Scientist: What surface does this nanobody cover on its target, a bacterial EndoU nuclease domain-containing protein from Lachnospiraceae?

The target is: MQAQDFSPEGAGMSSGDLNWDKVVSKKGETRIDHVNRHSTPNPQRTTHGVFNGNPQDIINQAWKNKGNVVPIDDGMGGKIYNIPYKNAGYESGSINAGAKMDYITIIVVDGTNDVIAAFPSFGDYVK

The starting nanobody is: QVQLVESGGGLVQPGRSLRLSCAASGYVSGIYTIAWYRQAPGKQRELVASIFADDTTRYADSVKGRFTISRDNGKNTVYLQMNSLKPEDTAVYYCNVNVKKYWGQGTQVTVSS

Backbone model:
């Protein structure tokens, strides 16, 4: 059992840095461009979290400190991590505006650290 | 409590298009992912397309290039534009919020000559 005690499931994956550099559009947009939409309010939506700080910095810090969070399978080769992060952001959407969000949700391609999406949340995805 | 209502299904010939709508109503905080699943008779329900809170989209390989998921900011409504429909797209299509948390009742899509 010592080999499994060295690195429980995904030690290299869970300890590595997130990959932000994957180009996702014809114009060279990256996942950073997408997460930066959560830098500004959007009250026209019912839910739109806004980071309390620099999105990439907060997301990277949450990932580094995710500990033993068990991810949720998204059904299409992605893994969803709901990571506790006190005062991660606030709700700017029309329902429950101003409410404190104490989670960072990070979605990665399964088996990699390639970011699919990330945003502040209430942490209420289904496990 | 979230109520999800799908619409736009129907019977069409191969090669034609349909546009499905999913309208969410009721008081709901925390809508982060909206997705379309489909289930053909005798098969398991499968994820077809999803859109995340940051508008990132993902698609099943079987529909890439033919289907487009989009969101209406002002109406809390998500659409699935389905082009170049094939008989194998025949299924009940379900709207889903937050990865299996909330489900609609489904809308039938039948592609047949």
């Amino acid at each position: 059992m010592q080999a499994q005690d060295f690195s429980p499931e995904g030690a290299g994956m869970s300890s590595g840095d997130l990959n932000w550099d994957k180009v996702v559009s014809k114009k060279g947009e990256t996942r950073i461009d997408h997460v930066n939409r959560h830098s500004t309010p959007n009250p026209q939506r019912t839910t739109h979290g806004v980071f309390n700080g620099n999105p990439q910095d907060i997301i990277n810090q949450a990932w580094k400190n995710k500990g033993n969070v068990v991810p949720i399978d998204d059904g299409m080769g992605g893994k969803i991590y709901n990571i506790p992060y006190k005062n991660a952001g606030y709700e700017s959407g029309s329902i429950n505006a101003g409410a404190k969000m104490d989670y960072i949700t990070i979605i990665v391609v399964d088996g990699t650290n390639d970011v699919i999406a990330a945003f502040p949340s209430f942490g209420d995805y289904v496990k | 409590q979230v109520q999800l209502v799908e619409s736009g299904g129907g019977l069409v010939q191969p090669g034609r298009s349909l546009r499905l709508s999913c309208a969410a109503s009721g008081y709901v905080s925390g809508i982060y992912t909206i997705a379309w699943y489909r289930q053909a008779p005798g098969k398991q329900r499968e994820l077809v397309a999803s859109i995340f809170a940051d508008d990132t989209t993902r698609y099943a390989d079987s529909v890439k290039g033919r289907f487009t998921i989009s969101r209406d900011n002002g109406k809390n409504t998500v659409y699935l534009q389905m082009n170049s429909l094939k008989p194998e797209d025949t299924a009940v299509y379900y709207c889903n919020v937050n990865v299996k948390k909330y489900w609609g009742q489904g809308t039938q899509v039948t592609v047949s000559s």

Colleague: It covers largely hydrophobic strands, bordered by helix and loops. Every complex here is a computed model, and every binding outcome is a prediction rather than a measurement. Numbering is sequential along each chain.

Scientist: What is the expected outcome of V to L at position 28 and I to S at 31, in CDR1, with R to F at 58, in CDR2?

Colleague: Probably greatly diminished binding, with no reliable pose. In the starting binder, V28 grazes the target and I31's backbone hydrogen-bonds to target T47. Binder R58 forms a salt bridge with target D74, hydrogen-bonds to M76's backbone and rests against M76 and I116. Phenylalanine cannot supply those polar bonds, a plausible cause.

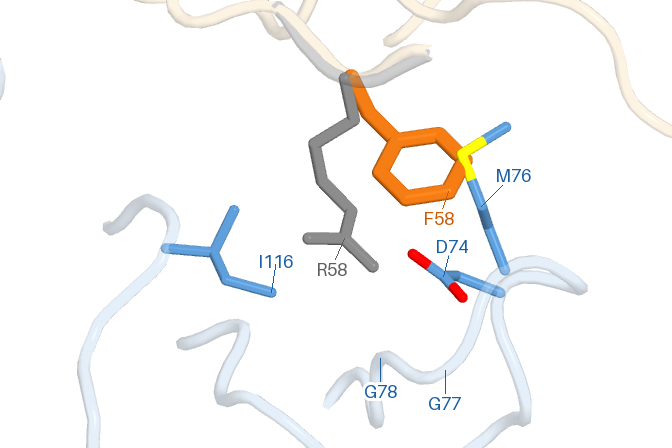
R to F at position 58 is overlaid on the earlier pose near target D74, M76 and I116, with the old side chain gray, the new orange and the target blue. Throughout, dashed lines are the polar contacts of just the one model drawn; the text follows the consensus of the predictions, so the two can differ.

Scientist: Rate G to F at position 26, in CDR1, with D to F at 54, in CDR2.

Colleague: Very harmful, most likely; no convincing complex emerges. Binder G26 has no stable contact, while D54 lies against target A117 and bonds through its backbone to R37. Either new ring might be too bulky.

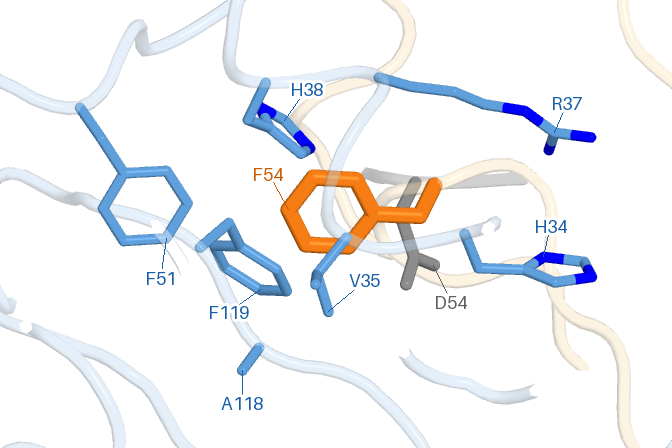
D to F at position 54 is overlaid on the earlier pose near target H34, R37 and F119.

Scientist: How does R to D at position 58 alone alter recognition?

Colleague: Predicted recognition worsens sharply, leaving no dependable pose. This step isolates position 58. Aspartate presumably forfeits arginine's bonds to target D74 and M76, and may also repel D74.

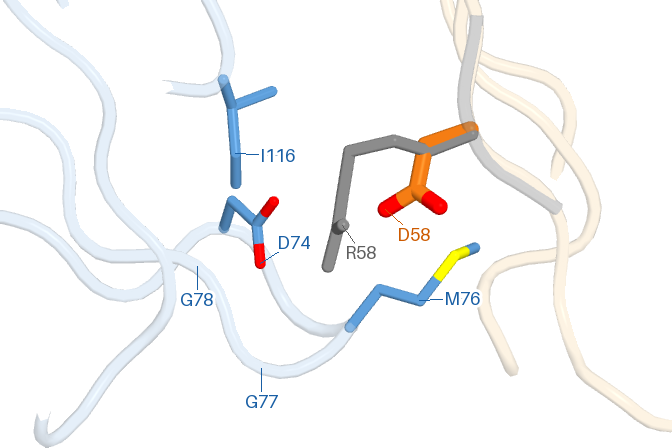
R to D at position 58 is overlaid on the earlier pose near target D74, M76 and I116.

Scientist: What happens with V to I at position 28, S to H at 29 and G to R at 30, all in CDR1?

Colleague: Predicted binding improves, making this the working design. All three old residues only skim the target. Now I28 brushes target I95, H29 leans on target N96, and R30 has no lasting partner. CDR2 gains contacts with target F119, T47 and H34, while binder Y32 loses its contacts with T47, S121 and F122. The benefit may be partly indirect.

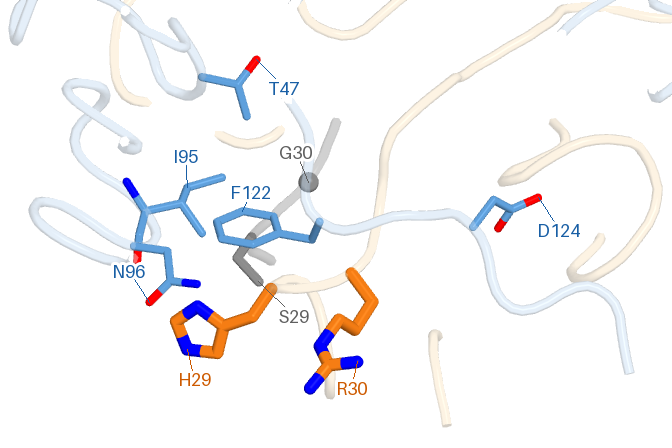
S to H at position 29 and G to R at 30 appear with target I95, N96 and F122.

Scientist: Is I to S at position 28, with T to L at 56 and Y to I at 59 in CDR2, deleterious?

Colleague: Yes, severely so in the prediction, and the binder shifts. Its L56 touches target H34 and I116 but lacks threonine's hydrogen bond to H34, which may matter. Binder position 28 loses its light touch on target I95, while 59 still only grazes M76.

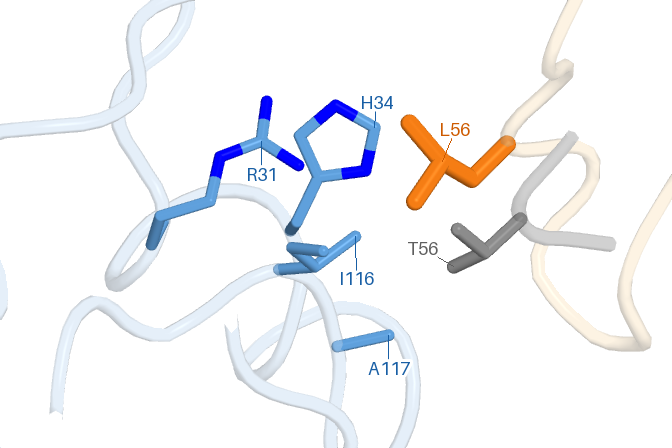
T to L at position 56 appears with target H34, I116 and A117.

Scientist: Does I to M at position 34, in CDR1, make a better binder?

Colleague: Yes, it is predicted to, and the mutation is kept. Neither side chain steadily touches the target, but binder Y32 gains packing against target I80, and framework N73 gains a backbone hydrogen bond with target T46. Methionine perhaps adjusts the loops from within.

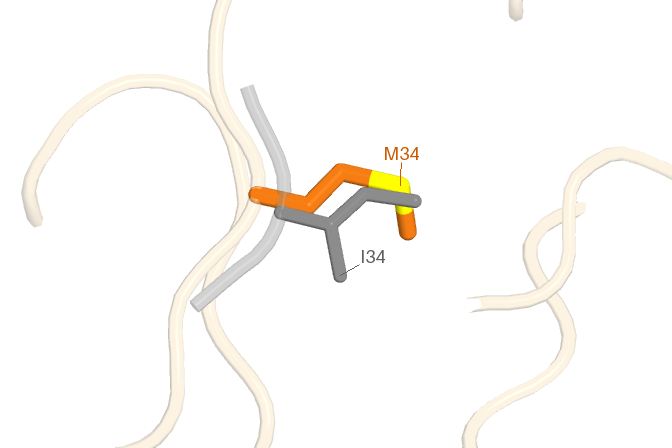
I to M at position 34 appears with no target residue near enough to draw.

Scientist: What should we expect from Y to N at position 32, in CDR1, with F to S at 52, in CDR2?

Colleague: Probably much weaker binding, without a credible pose. Both old rings cover target I80 and F119, and binder F52 also reaches I107. Small polar side chains seem poorly suited to that hydrophobic patch.

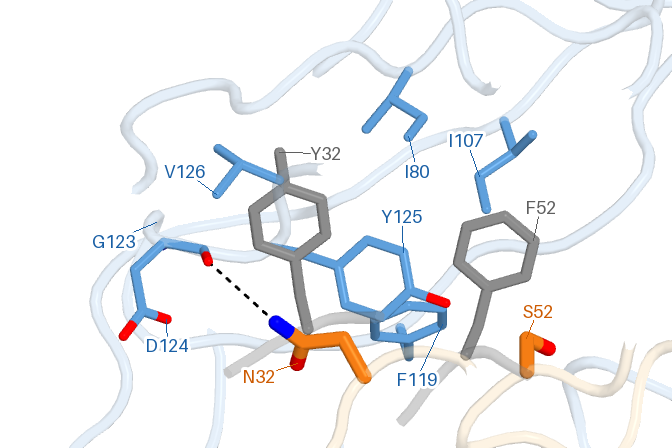
Y to N at position 32 and F to S at 52 appear with target I80, I107 and F119.

Scientist: Rate T to L at position 33, in CDR1, with A to R at 53, in CDR2.

Colleague: Beneficial, most likely, and both join the working design. Where alanine meets only target F119, arginine adds packing and a backbone hydrogen bond to T47, plus a salt bridge to E91. Binder position 33 goes from no stable contact to brushing target I80. Arginine's reach and charge suit this spot, though neither mutation is tested alone.

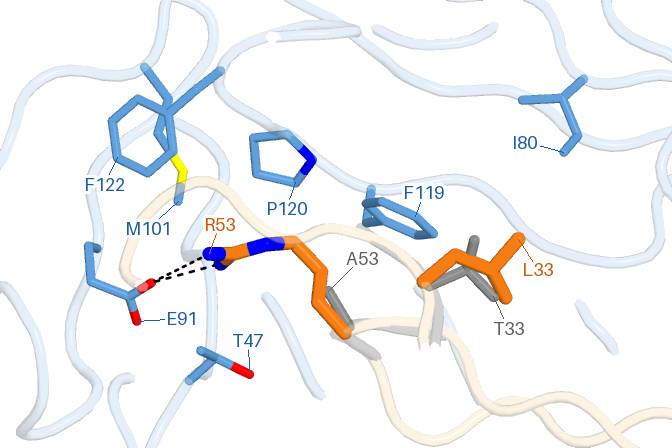
A to R at position 53 and T to L at 33 appear with target T47, I80, E91 and F119.

Scientist: How do L to Y at position 33 and D to E at 55, in CDR2, alter recognition?

Colleague: Modelled recognition worsens. Binder Y33 sits more firmly on target I80, and E55 keeps aspartate's salt bridge to target R45. However, binder R53 loses target T47 and framework L47 loses target G75, possibly outweighing the gains.

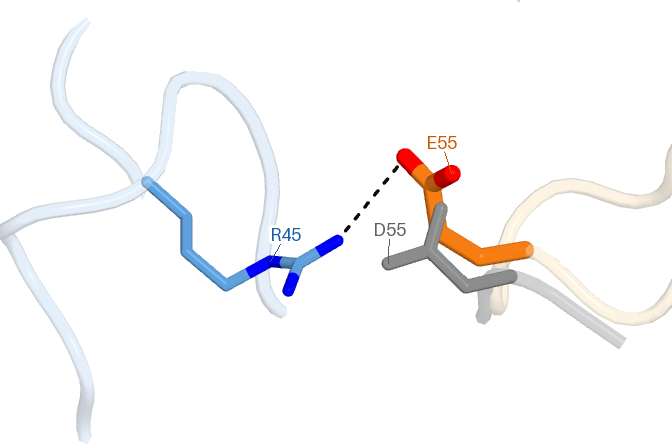
D to E at position 55 appears with target R45.

Scientist: What happens with F to Y at position 52, R to F at 53 and T to V at 56?

Colleague: Predicted binding gets much weaker, and the pose moves. Binder Y52 hydrogen-bonds to target D74 but leaves I80 and F119. Binder F53 packs broadly but cannot pair with target E91, and V56 loses the hydrogen bond to target H34. The new contacts apparently fail to compensate.

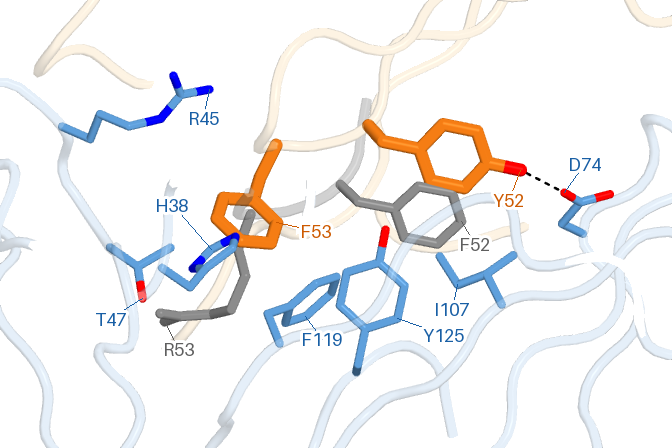
R to F at position 53 and F to Y at 52 appear with target T47, D74, I107 and F119.

Scientist: Is Y to W at position 27 in CDR1, with R to K at 53 and N to S at 98 in CDR3, deleterious?

Colleague: Yes, it is expected to be highly deleterious. Lysine keeps the charge and the packing on target T47 and F119, yet misses the E91 salt bridge. Binder positions 27 and 98 respectively lose packing and a hydrogen bond to target Y125. Any of these could contribute.

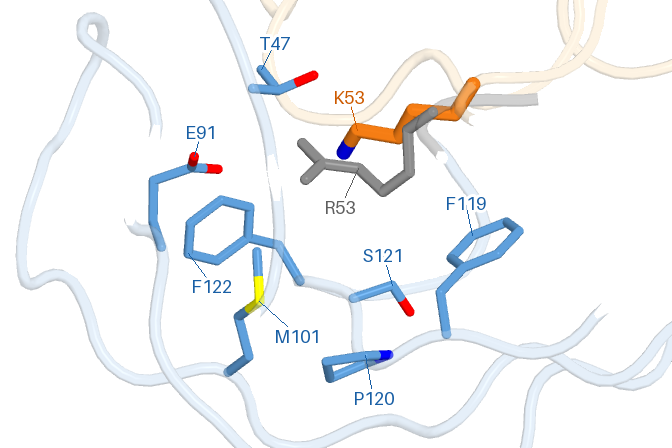
R to K at position 53 appears with target T47, E91 and F119.

Scientist: Do Y to S at position 32 and V to Y at 99, in CDR3, make a better binder?

Colleague: No, a worse one, by prediction. Binder Y99 keeps valine's contact with target I72 and adds a hydrogen bond to D73's backbone. But binder S32 trades target I80 and D124 for Y125, perhaps a poor exchange.

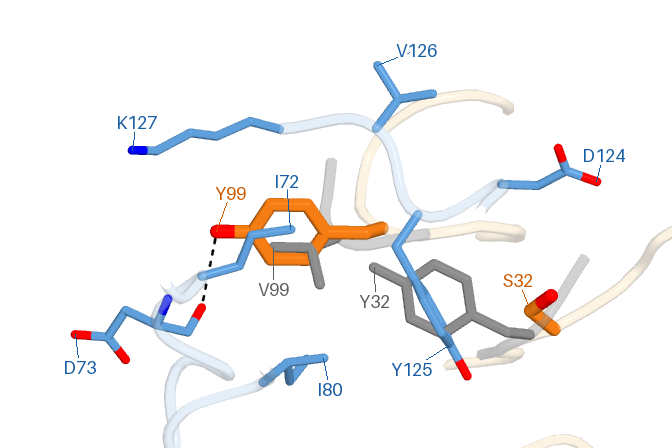
Y to S at position 32 and V to Y at 99 appear with target I72, D73, I80 and D124.

Scientist: What is the expected outcome of S to P at position 50, in CDR2?

Colleague: Probably unchanged binding, so the working design keeps serine. Proline rests against target M76, which serine only skims, but the closer contact brings no evident benefit.

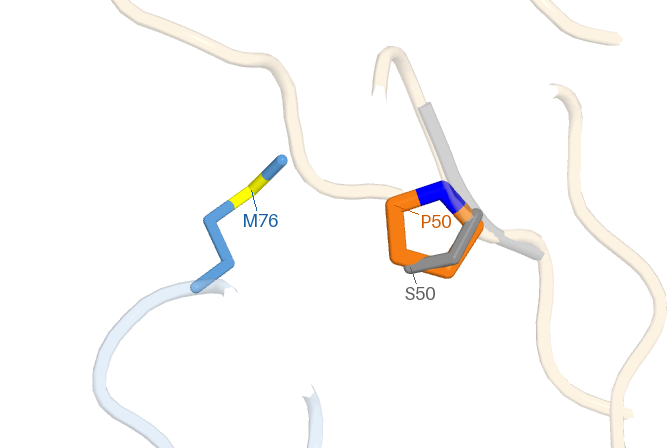
S to P at position 50 appears with target M76.

Scientist: Rate S to A at position 50, R to Q at 53 and R to I at 58.

Colleague: Very harmful, most likely, with no trustworthy pose. Binder S50 offers little contact, but the arginines pair with target E91 and D74, and neutral replacements cannot form those salt bridges.

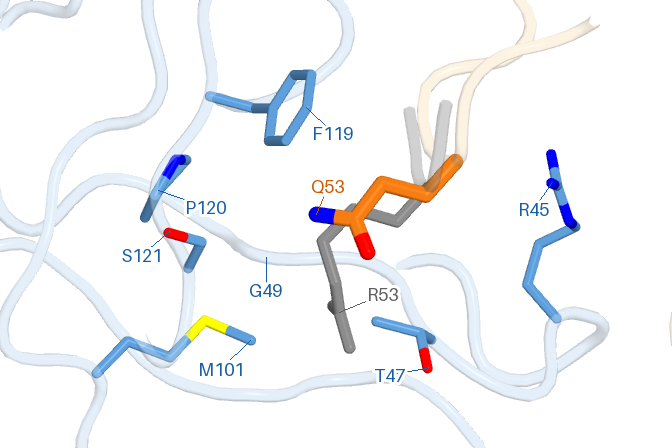
R to Q at position 53 appears with target R45, T47 and F119.

Scientist: How do H to S at position 29 and R to N at 58 alter recognition?

Colleague: Computed recognition worsens greatly, and the binder's placement becomes uncertain. Serine removes the ring that meets target N96. Asparagine can hydrogen-bond, but it lacks the charge and probably the reach for target D74.

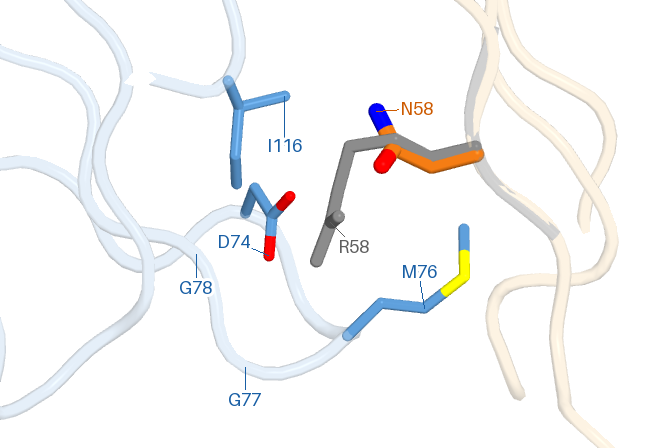
R to N at position 58 is overlaid on the earlier pose near target D74, M76 and I116.

Scientist: What happens with R to S at position 53, D to S at 55 and R to M at 58?

Colleague: Binding is predicted to get far weaker, with no settled pose. This step removes the charged partners of target E91, R45 and D74. Methionine might mimic arginine's packing, but not its salt bridge.

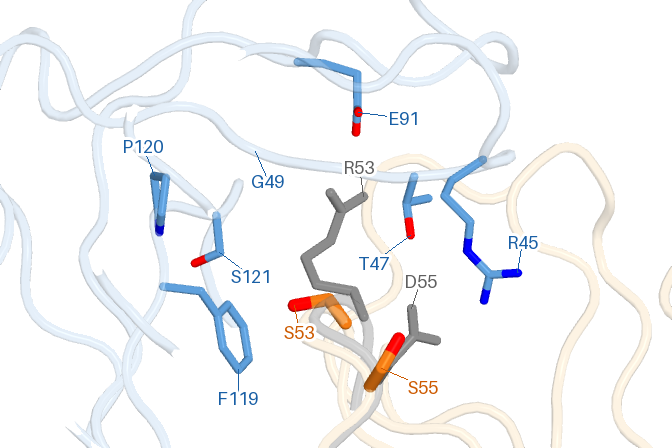
R to S at position 53 and D to S at 55 are overlaid on the earlier pose near target R45, T47 and E91.

Scientist: Is F to L at position 52 with T to W at 56 deleterious?

Colleague: Yes, strongly so in the model, and the binder repositions. Its L52 retains target I107 but loses I80 and F119, while W56 lies on target I116 and A117 without threonine's bond to H34. Both lost coverage and added bulk could be responsible.

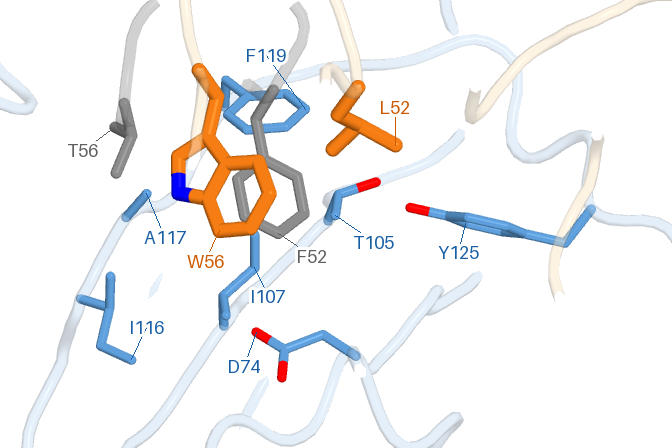
T to W at position 56 and F to L at 52 appear with target I107, I116, A117 and F119.

Scientist: Do Y to S at position 32, N to S at 98 and Y to G at 102, in CDR3, make a better binder?

Colleague: No, the prediction is a worse one. Both serines hydrogen-bond to target D124, and S32 touches target F119, but contacts with I80 and Y125 are lost, which may cost more. Binder position 102 gives up only a glancing contact with target K127.

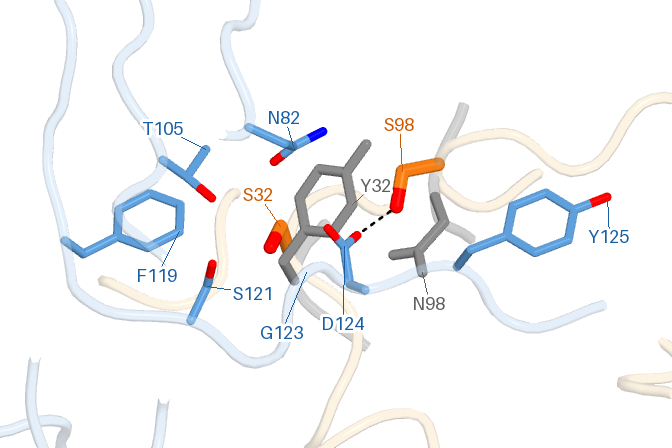
Y to S at position 32 and N to S at 98 appear with target F119, D124 and Y125.

Scientist: Which design comes out best overall?

Colleague: The one carrying I28, H29, R30, L33, M34 and R53, which is predicted to bind far better than the start, with a confidently modelled interface.

Its sequence is: QVQLVESGGGLVQPGRSLRLSCAASGYIHRIYLMAWYRQAPGKQRELVASIFRDDTTRYADSVKGRFTISRDNGKNTVYLQMNSLKPEDTAVYYCNVNVKKYWGQGTQVTVSS

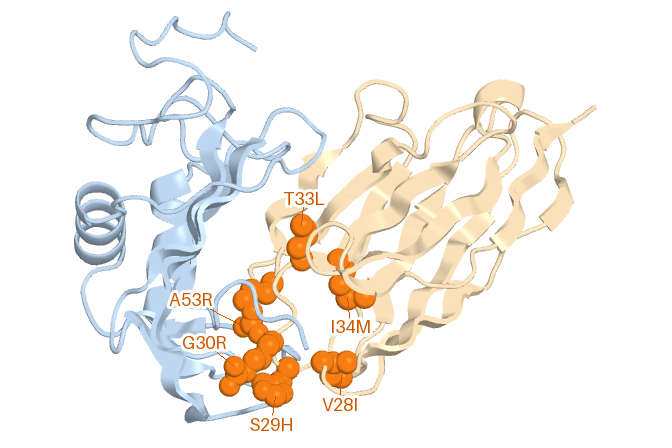
The final complex shows the target in pale blue and the binder in pale orange, with side chains changed from the start as orange spheres.

Scientist: So what does this target want from a binder?

Colleague: The predictions favor hydrophobic cover ringed by matched charges. In CDR2, that means F52 over target I80, I107 and F119, with R58 paired to target D74, R53 to E91 and D55 to R45. The binder's small polar D54 and T56 hydrogen-bond to target H34. In CDR1, Y32 spans target I80 and D124, and M34 seems to help indirectly. Binder Y27, R30, N98 and K101 hold the target loop around Y125.

Above all, the predictions argue against replacing binder R58, since every variant lacking it loses a reliable pose. They also disfavor shrinking Y32, exchanging F52 or R53, and making position 56 hydrophobic, though those lessons come from combined mutations and are less certain.